# Nanobody edits against an actinomycete APT family kinase

Target, an aminoglycoside phosphotransferase (APT) family kinase protein from Actinomycetes: MESTGDRLPHGYTNLTTSDGTTVTKRYTGPQVSERLTREAAILRAIGSVVPVPAVKHVGEDYLTMRHMPGTHGQEVLNPDTAAAVLAACGRVLARIHAVPAAVLPFERTPDMAALGRTSLVHGDFGPNNVLLDTGSREVTAVLDWEWAHLGRPVEDLAWCEWIVRMHHPDCIDALPHLHHGYGAQAPAWEQRRGAMLARIRELHDHCASETDPARIEAAHAGVTEWRRRHAITTNWRP

Starting nanobody: DVQLQESGGGLVQAGGSLRLSCAASGSIDSFTVLGWWRQAPGKEREFVARILDKDIIKLADSVKGRFTISIDSAENTLALQMNRLKPEDTAVYYCFAWDGNEYWGQGTQVTVSS

Backbone model:
Amino acid sequence: MESTGDRLPHGYTNLTTSDGTTVTKRYTGPQVSERLTREAAILRAIGSVVPVPAVKHVGEDYLTMRHMPGTHGQEVLNPDTAAAVLAACGRVLARIHAVPAAVLPFERTPDMAALGRTSLVHGDFGPNNVLLDTGSREVTAVLDWEWAHLGRPVEDLAWCEWIVRMHHPDCIDALPHLHHGYGAQAPAWEQRRGAMLARIRELHDHCASETDPARIEAAHAGVTEWRRRHAITTNWRP
Amino acid sequence: DVQLQESGGGLVQAGGSLRLSCAASGSIDSFTVLGWWRQAPGKEREFVARILDKDIIKLADSVKGRFTISIDSAENTLALQMNRLKPEDTAVYYCFAWDGNEYWGQGTQVTVSS
């Protein structure tokens, strides 16, 4: 049985369980209905072109989905495999960013369009949210769409890079394979670092906004941790 | 190869109504997303309404309460009922469908006079 509590604090603590055939995600925190409905709408809309869990049932505070086969990319990520894992991440990310805005449950505003926020972004993309087939190294699922929004492709590319640099530093030399798989040149370093820092500030502010007594201690720990990570990331070089 | 054909556009006075239809060459029930977008002269194409999985409806704030989107599976059409039309609703209206591939109609002109 999997738990959502084994990652660093960010966002809302949702409970995810599996019986081997069906995954159940139970939502907590504010705006449960909106968050659950939005995630379900994304999974339903994109499932024909992006490997994602098929939605089985939408409850009042839970979502059931097909259990997807494969191994989390972070579990197989090491210097010997990093090129293949990151290339697979890049390939699936290109498919994500090619989904037309018209199919998504997001309202596009002129202000967003003027800022280039016109692509589907996963919002938490990295090896930990990708399942791979161990034989073929193909992506079998992209998981956890709760942070999905219209944004710029660099947001997901930079976050995947951030996860590698922060949590898998022995794989940093393989990062060019992410962009090779994606099929475009890497954005300039300052654009990538800026996107990393903006995401860290967003996660910091999300934790800082918590008011529920049941979650406030974890949120306080999250504020401290994201502040530390912001400082570390600020000092990184290409 | 799916083709989409809009009909029902035209000239109408402010406060009036129009009903747009979109006929699909394939089964309309095969699409995960169906919707309407519009484009006024000199502006970007903007979202009007959509249906996801034949039951989850989203309307743009500017048309909420005035427009209704629906599917008629028996007639194999997508419809947009437009009530209490305003001059700012003047645009070319496009039918949209998605089954993993993106399909757009040619558009139908709606003109709302004051």

The target site combines a helical face (Thr37, Ala40, Ala41, Arg44, Ala45), the adjoining Ser48 and Val49, and a largely nonpolar stretch from Pro100 to Pro105, with Val58 and Arg108 at the margins. In the starting design, the binder's CDR2 meets the helix, while CDR1, CDR3 and framework tryptophans cover target Pro100, Ala102 and Val103. Numbering is sequential along each chain and follows no antibody scheme.

All structures and binding outcomes here are computed by a model, not measured. Each variant is compared with the current lead, initially the starting design.

## G100S

G100S is a far poorer predicted binder. Binder Gly100, in CDR3, grazes target Ser48 and Val49, whereas the serine variant has no reliable pose. The loop may need glycine's small size or backbone freedom.

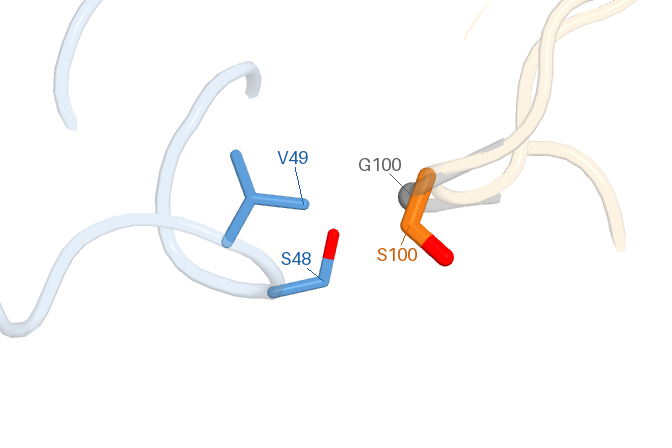
G100S beside target Ser48 and Val49, with the old side chain gray, the new one orange and target residues blue. Each close-up shows one of several predicted models, with close polar atoms joined by dashes; the text follows the consensus of the predictions, so the two can differ.

## I56L

I56L performs about as well as the lead in silico and is not kept. In CDR2, isoleucine brushes target Arg44, and leucine brushes Ala41 as well. Elsewhere, binder Glu44 loses its salt bridge to target Arg108, and binder Arg50 its hydrogen bond to the target Leu104 backbone, suggesting that neither is essential.

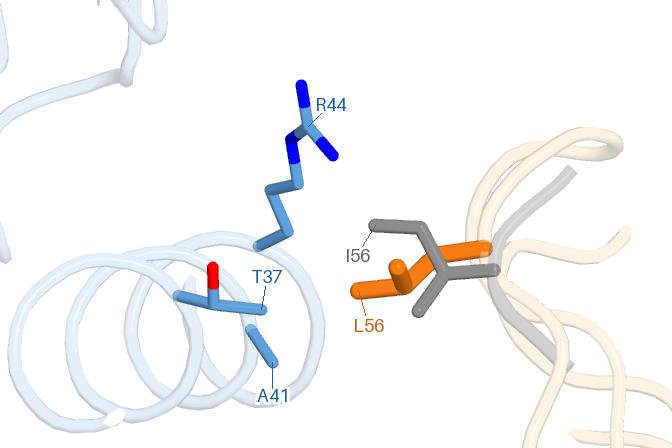
I56L with target Thr37, Ala41 and Arg44.

## F96Y/E102N

Together, F96Y/E102N underperforms by a wide margin in silico. In the lead's CDR3, Phe96 rests on target Ala102 and Val103, and Glu102 on target Pro100. The variant, which adds a hydroxyl to one and shortens and neutralizes the other, cannot be placed with confidence. Either edit could be responsible.

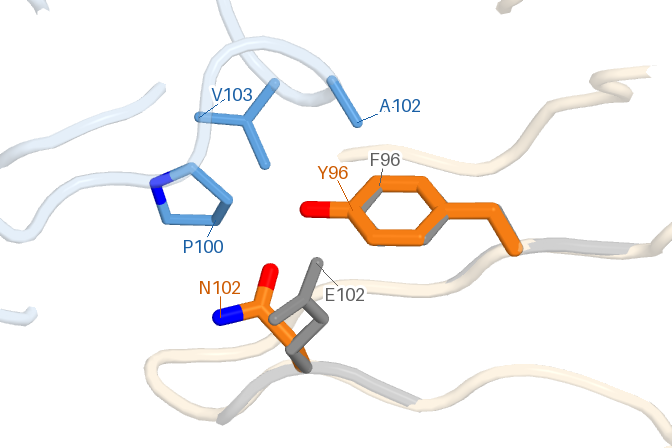
F96Y/E102N laid onto the earlier design's pose, with target Pro100, Ala102 and Val103.

## T32I

T32I yields a much poorer predicted binder. Thr32, in CDR1, makes only glancing contact with target Arg44 and Ala45, and isoleucine leaves the pose uncertain. Added bulk or the missing hydroxyl could be the cause.

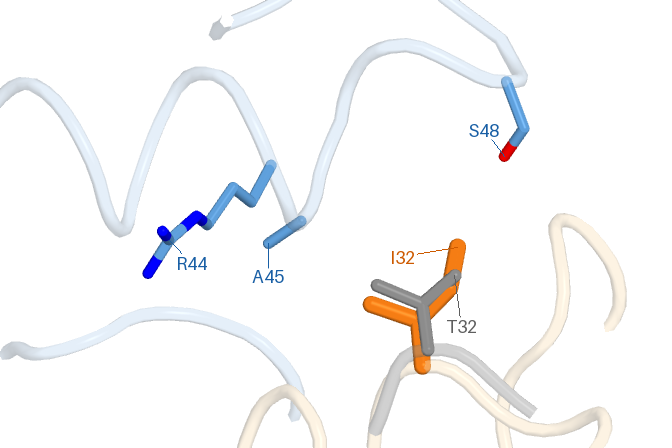
T32I near target Arg44, Ala45 and Ser48.

## R50S

R50S underperforms in silico. Arg50, in CDR2, hydrogen-bonds to the backbone of target Leu104, while the serine variant has no dependable pose. A small polar residue may offer little beside this nonpolar stretch, though the lost bond need not be the reason.

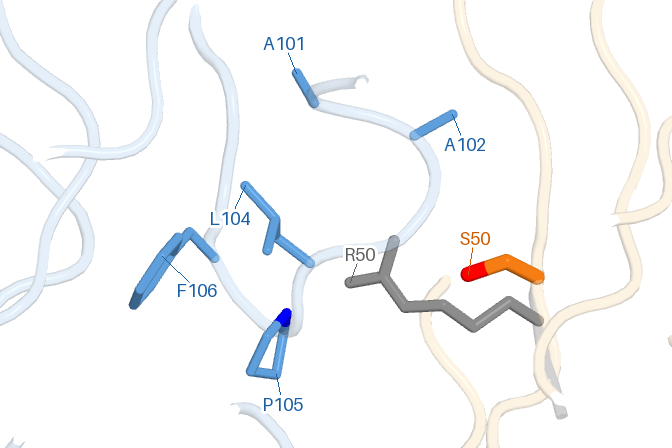
R50S with target Ala101, Ala102, Leu104, Pro105 and Phe106.

## D53E

With D53E, the nanobody is a poorer predicted binder. Asp53, in CDR2, lies against target Arg44 and forms a salt bridge with it. Glutamate keeps the charge, yet the model finds no convincing pose. Its extra methylene may fit poorly in this version of the loop.

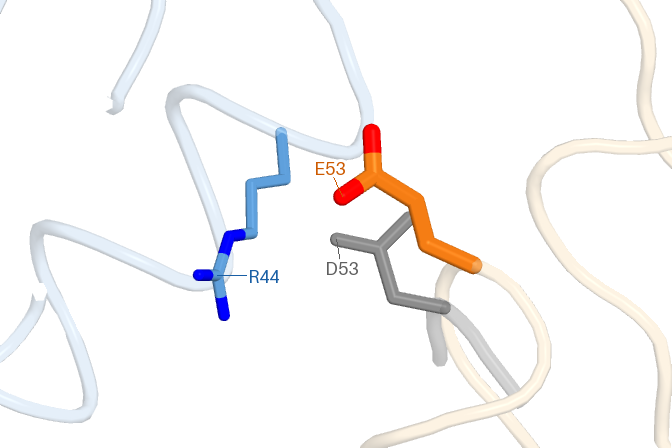
D53E with target Arg44.

## V33K

V33K falls far behind the lead in silico. Val33, in CDR1, makes a hydrophobic contact with target Val103, and lysine leaves the complex poorly defined. Burying a long, charged side chain here is probably costly.

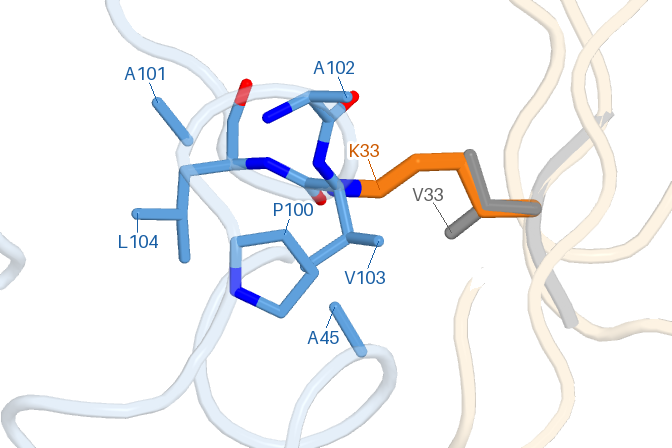
V33K laid onto the earlier design's pose, with target Ala45 and Pro100 through Leu104.

## E102K

E102K is a far poorer predicted binder. Binder Glu102 sits against target Pro100, and reversing its charge leaves no trustworthy pose. Glutamate has no salt bridge to the target, so its contacts do not explain the size of the effect.

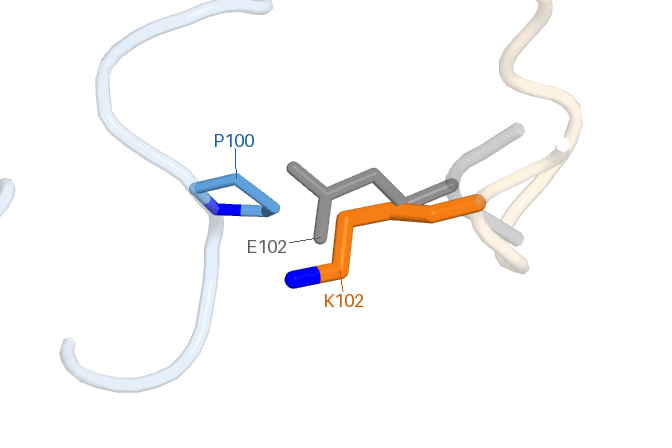
E102K with target Pro100.

## E102W

E102W also underperforms heavily in silico. Aromatic rings often stack well on proline, but replacing the glutamate beside target Pro100 with tryptophan gives an uncertain pose. Every variant lacking Glu102 fares badly, hinting that its charge or shape matters.

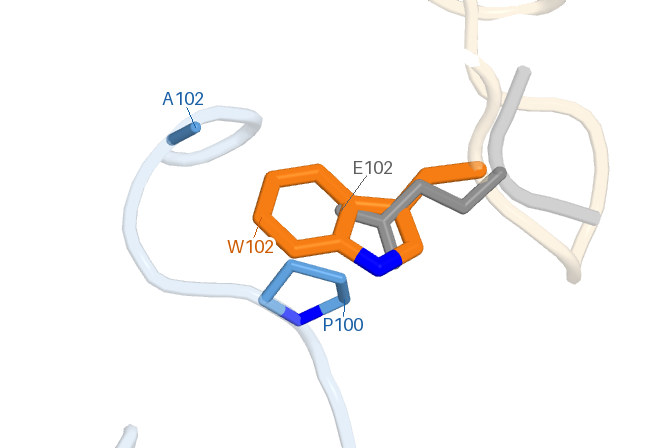
E102W with target Pro100 and Ala102.

## F96V

F96V makes a much poorer predicted binder. Phenylalanine reaches target Ala102 and Val103, whereas the valine variant has no well-defined pose. Valine is nonpolar too, but may be too short to fill the space.

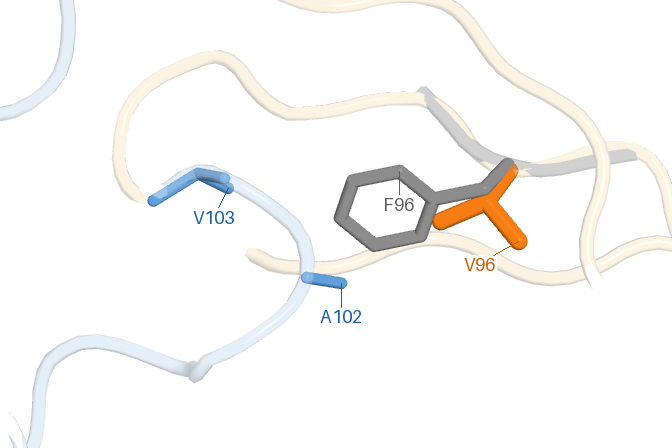
F96V laid onto the earlier design's pose, with target Ala102 and Val103.

## T32A

In silico, T32A trails the lead by a large margin. Alanine replaces threonine's light contact with target Arg44 and Ala45, and the pose becomes unreliable. Since larger and smaller nonpolar residues both fare badly, the hydroxyl is plausibly what matters.

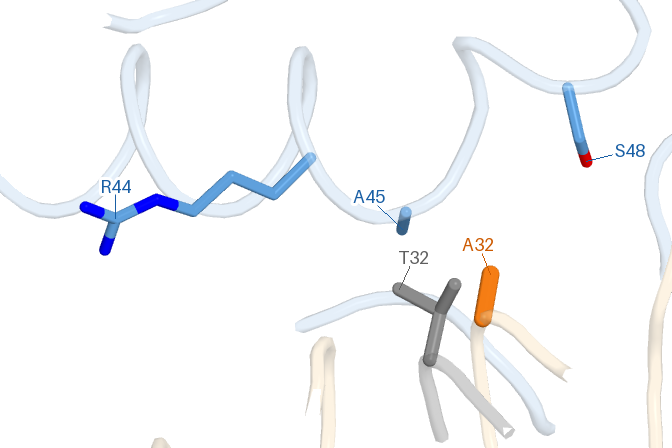
T32A near target Arg44, Ala45 and Ser48.

## F96L

F96L outperforms the starting design in silico and becomes the current lead. Leucine keeps phenylalanine's contact with target Ala102 but gives up Val103, so added contact at this position does not explain the gain. It may supply the reach that valine lacks without the bulk of a ring.

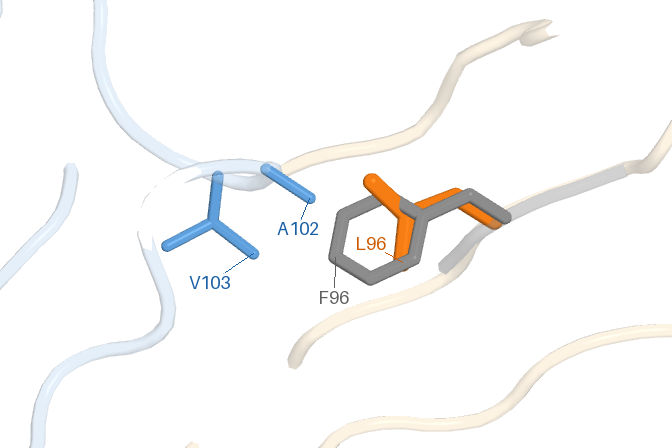
F96L with target Ala102 and Val103.

## L52W/D53E

Added to F96L, L52W/D53E gives a far better predicted binder, and both edits are carried forward. In the lead, binder Leu52 lies on target Ala41, Arg44 and Ala45. Tryptophan keeps these contacts, extends to Leu104 and Pro105, and hydrogen-bonds to the Val103 backbone. Binder Glu53 retains aspartate's packing and salt bridge with target Arg44.

Elsewhere, binder Thr32 and Arg50 gain hydrogen bonds to the backbones of target Arg44 and Ala102, respectively, and binder Ile56 settles against target Ala40. The broad indole, with its NH donor, seems well suited to spanning both halves of the site. However, L52W is never tested alone, and D53E alone underperforms in an earlier background, so the gain belongs to the pair.

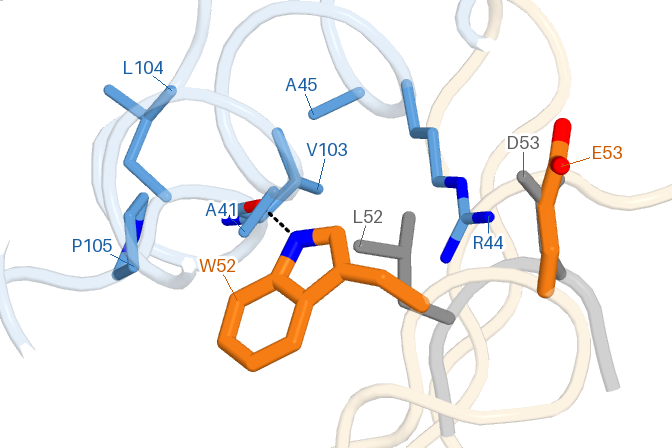
L52W/D53E with target Ala41, Arg44, Ala45, Val103, Leu104 and Pro105.

## R50V

R50V is a better predicted binder and takes over as the current lead. Arginine's hydrogen bonds to the target Ala102 and Leu104 backbones disappear, and valine makes no lasting target contact. Meanwhile, the backbone of binder Trp52 gains a hydrogen bond to target Arg44.

Removing a long, charged side chain may let CDR2 seat better. Valine also favors β-strand structure more than serine does, which could explain the contrast with R50S, although the two are tested in different backgrounds.

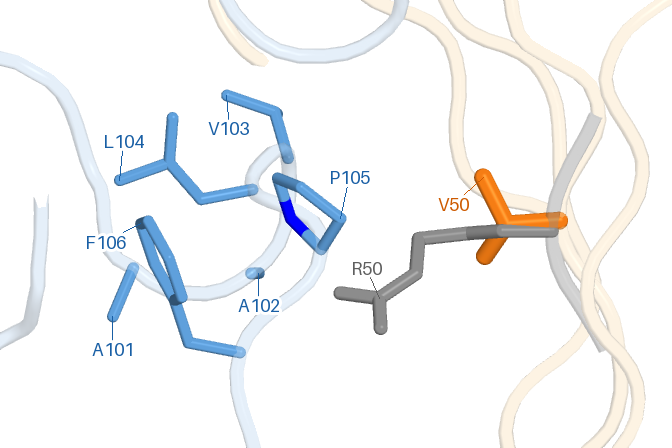
R50V with target Ala101 through Phe106.

## I56Y

I56Y underperforms sharply in silico and is not kept. Isoleucine now nestles against target Ala40, Ala41 and Arg44, whereas tyrosine contacts Thr37 and Ala41. Binder Thr32 and Trp52 both lose their hydrogen bonds with target Arg44, and Trp52 its packing there too. The ring probably shifts CDR2 on the helix, which the similarly sized leucine need not do.

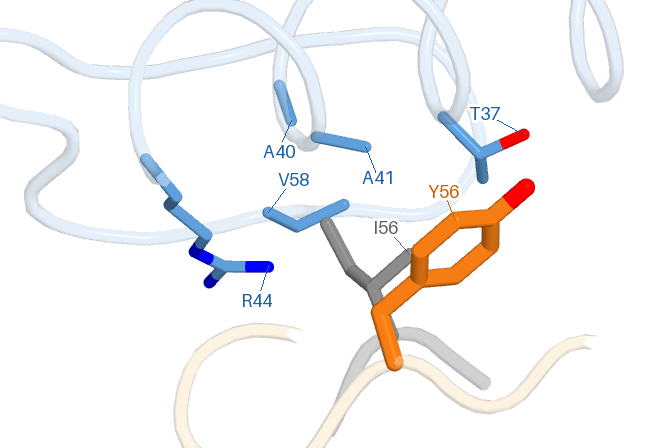
I56Y with target Thr37, Ala40, Ala41, Arg44 and Val58.

## Final design

The best design carries R50V/L52W/D53E/F96L. It is a far better predicted binder than the start, and its interface is modelled with confidence.

Final sequence: DVQLQESGGGLVQAGGSLRLSCAASGSIDSFTVLGWWRQAPGKEREFVAVIWEKDIIKLADSVKGRFTISIDSAENTLALQMNRLKPEDTAVYYCLAWDGNEYWGQGTQVTVSS

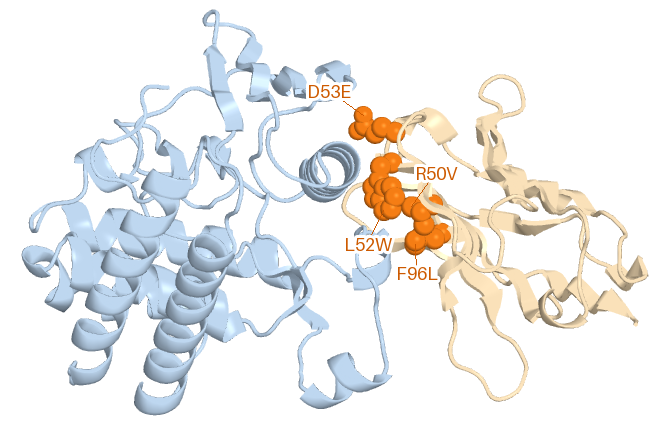
The final complex, with the target pale blue, the binder pale orange and side chains that differ from the start as orange spheres.

## What the predictions favor

Target Arg44 anchors the modelled interface. Binder Glu53 and Asp55 form salt bridges with it, Thr32 and the Trp52 backbone provide hydrogen bonds, and Ile56 packs alongside. The predictions favor threonine at binder position 32, a medium aliphatic residue at 56, and tryptophan at 52 paired with glutamate at 53, linking the helix to target Val103 through Pro105.

The rest of the site mostly calls for closely fitted nonpolar groups. Binder Val33 covers target Ala45 and Val103, while Leu96 and Trp37 meet target Ala102. Binder Trp98, never edited, spans target Ala45, Val49, Pro100 and Val103. Binder Gly100, whose backbone bonds to target Ser48, and Glu102, against target Pro100, are best retained. With Trp52 present, valine is preferred to arginine at binder position 50, despite the lost hydrogen bonds.

In the binder, the predictions disfavor isoleucine or alanine at 32, lysine at 33, tyrosine at 56, valine at 96, serine at 100, and lysine or tryptophan at 102. R50S and a lone D53E also underperform in the starting background, though the latter shows that an edit disfavored alone can belong to a favored combination.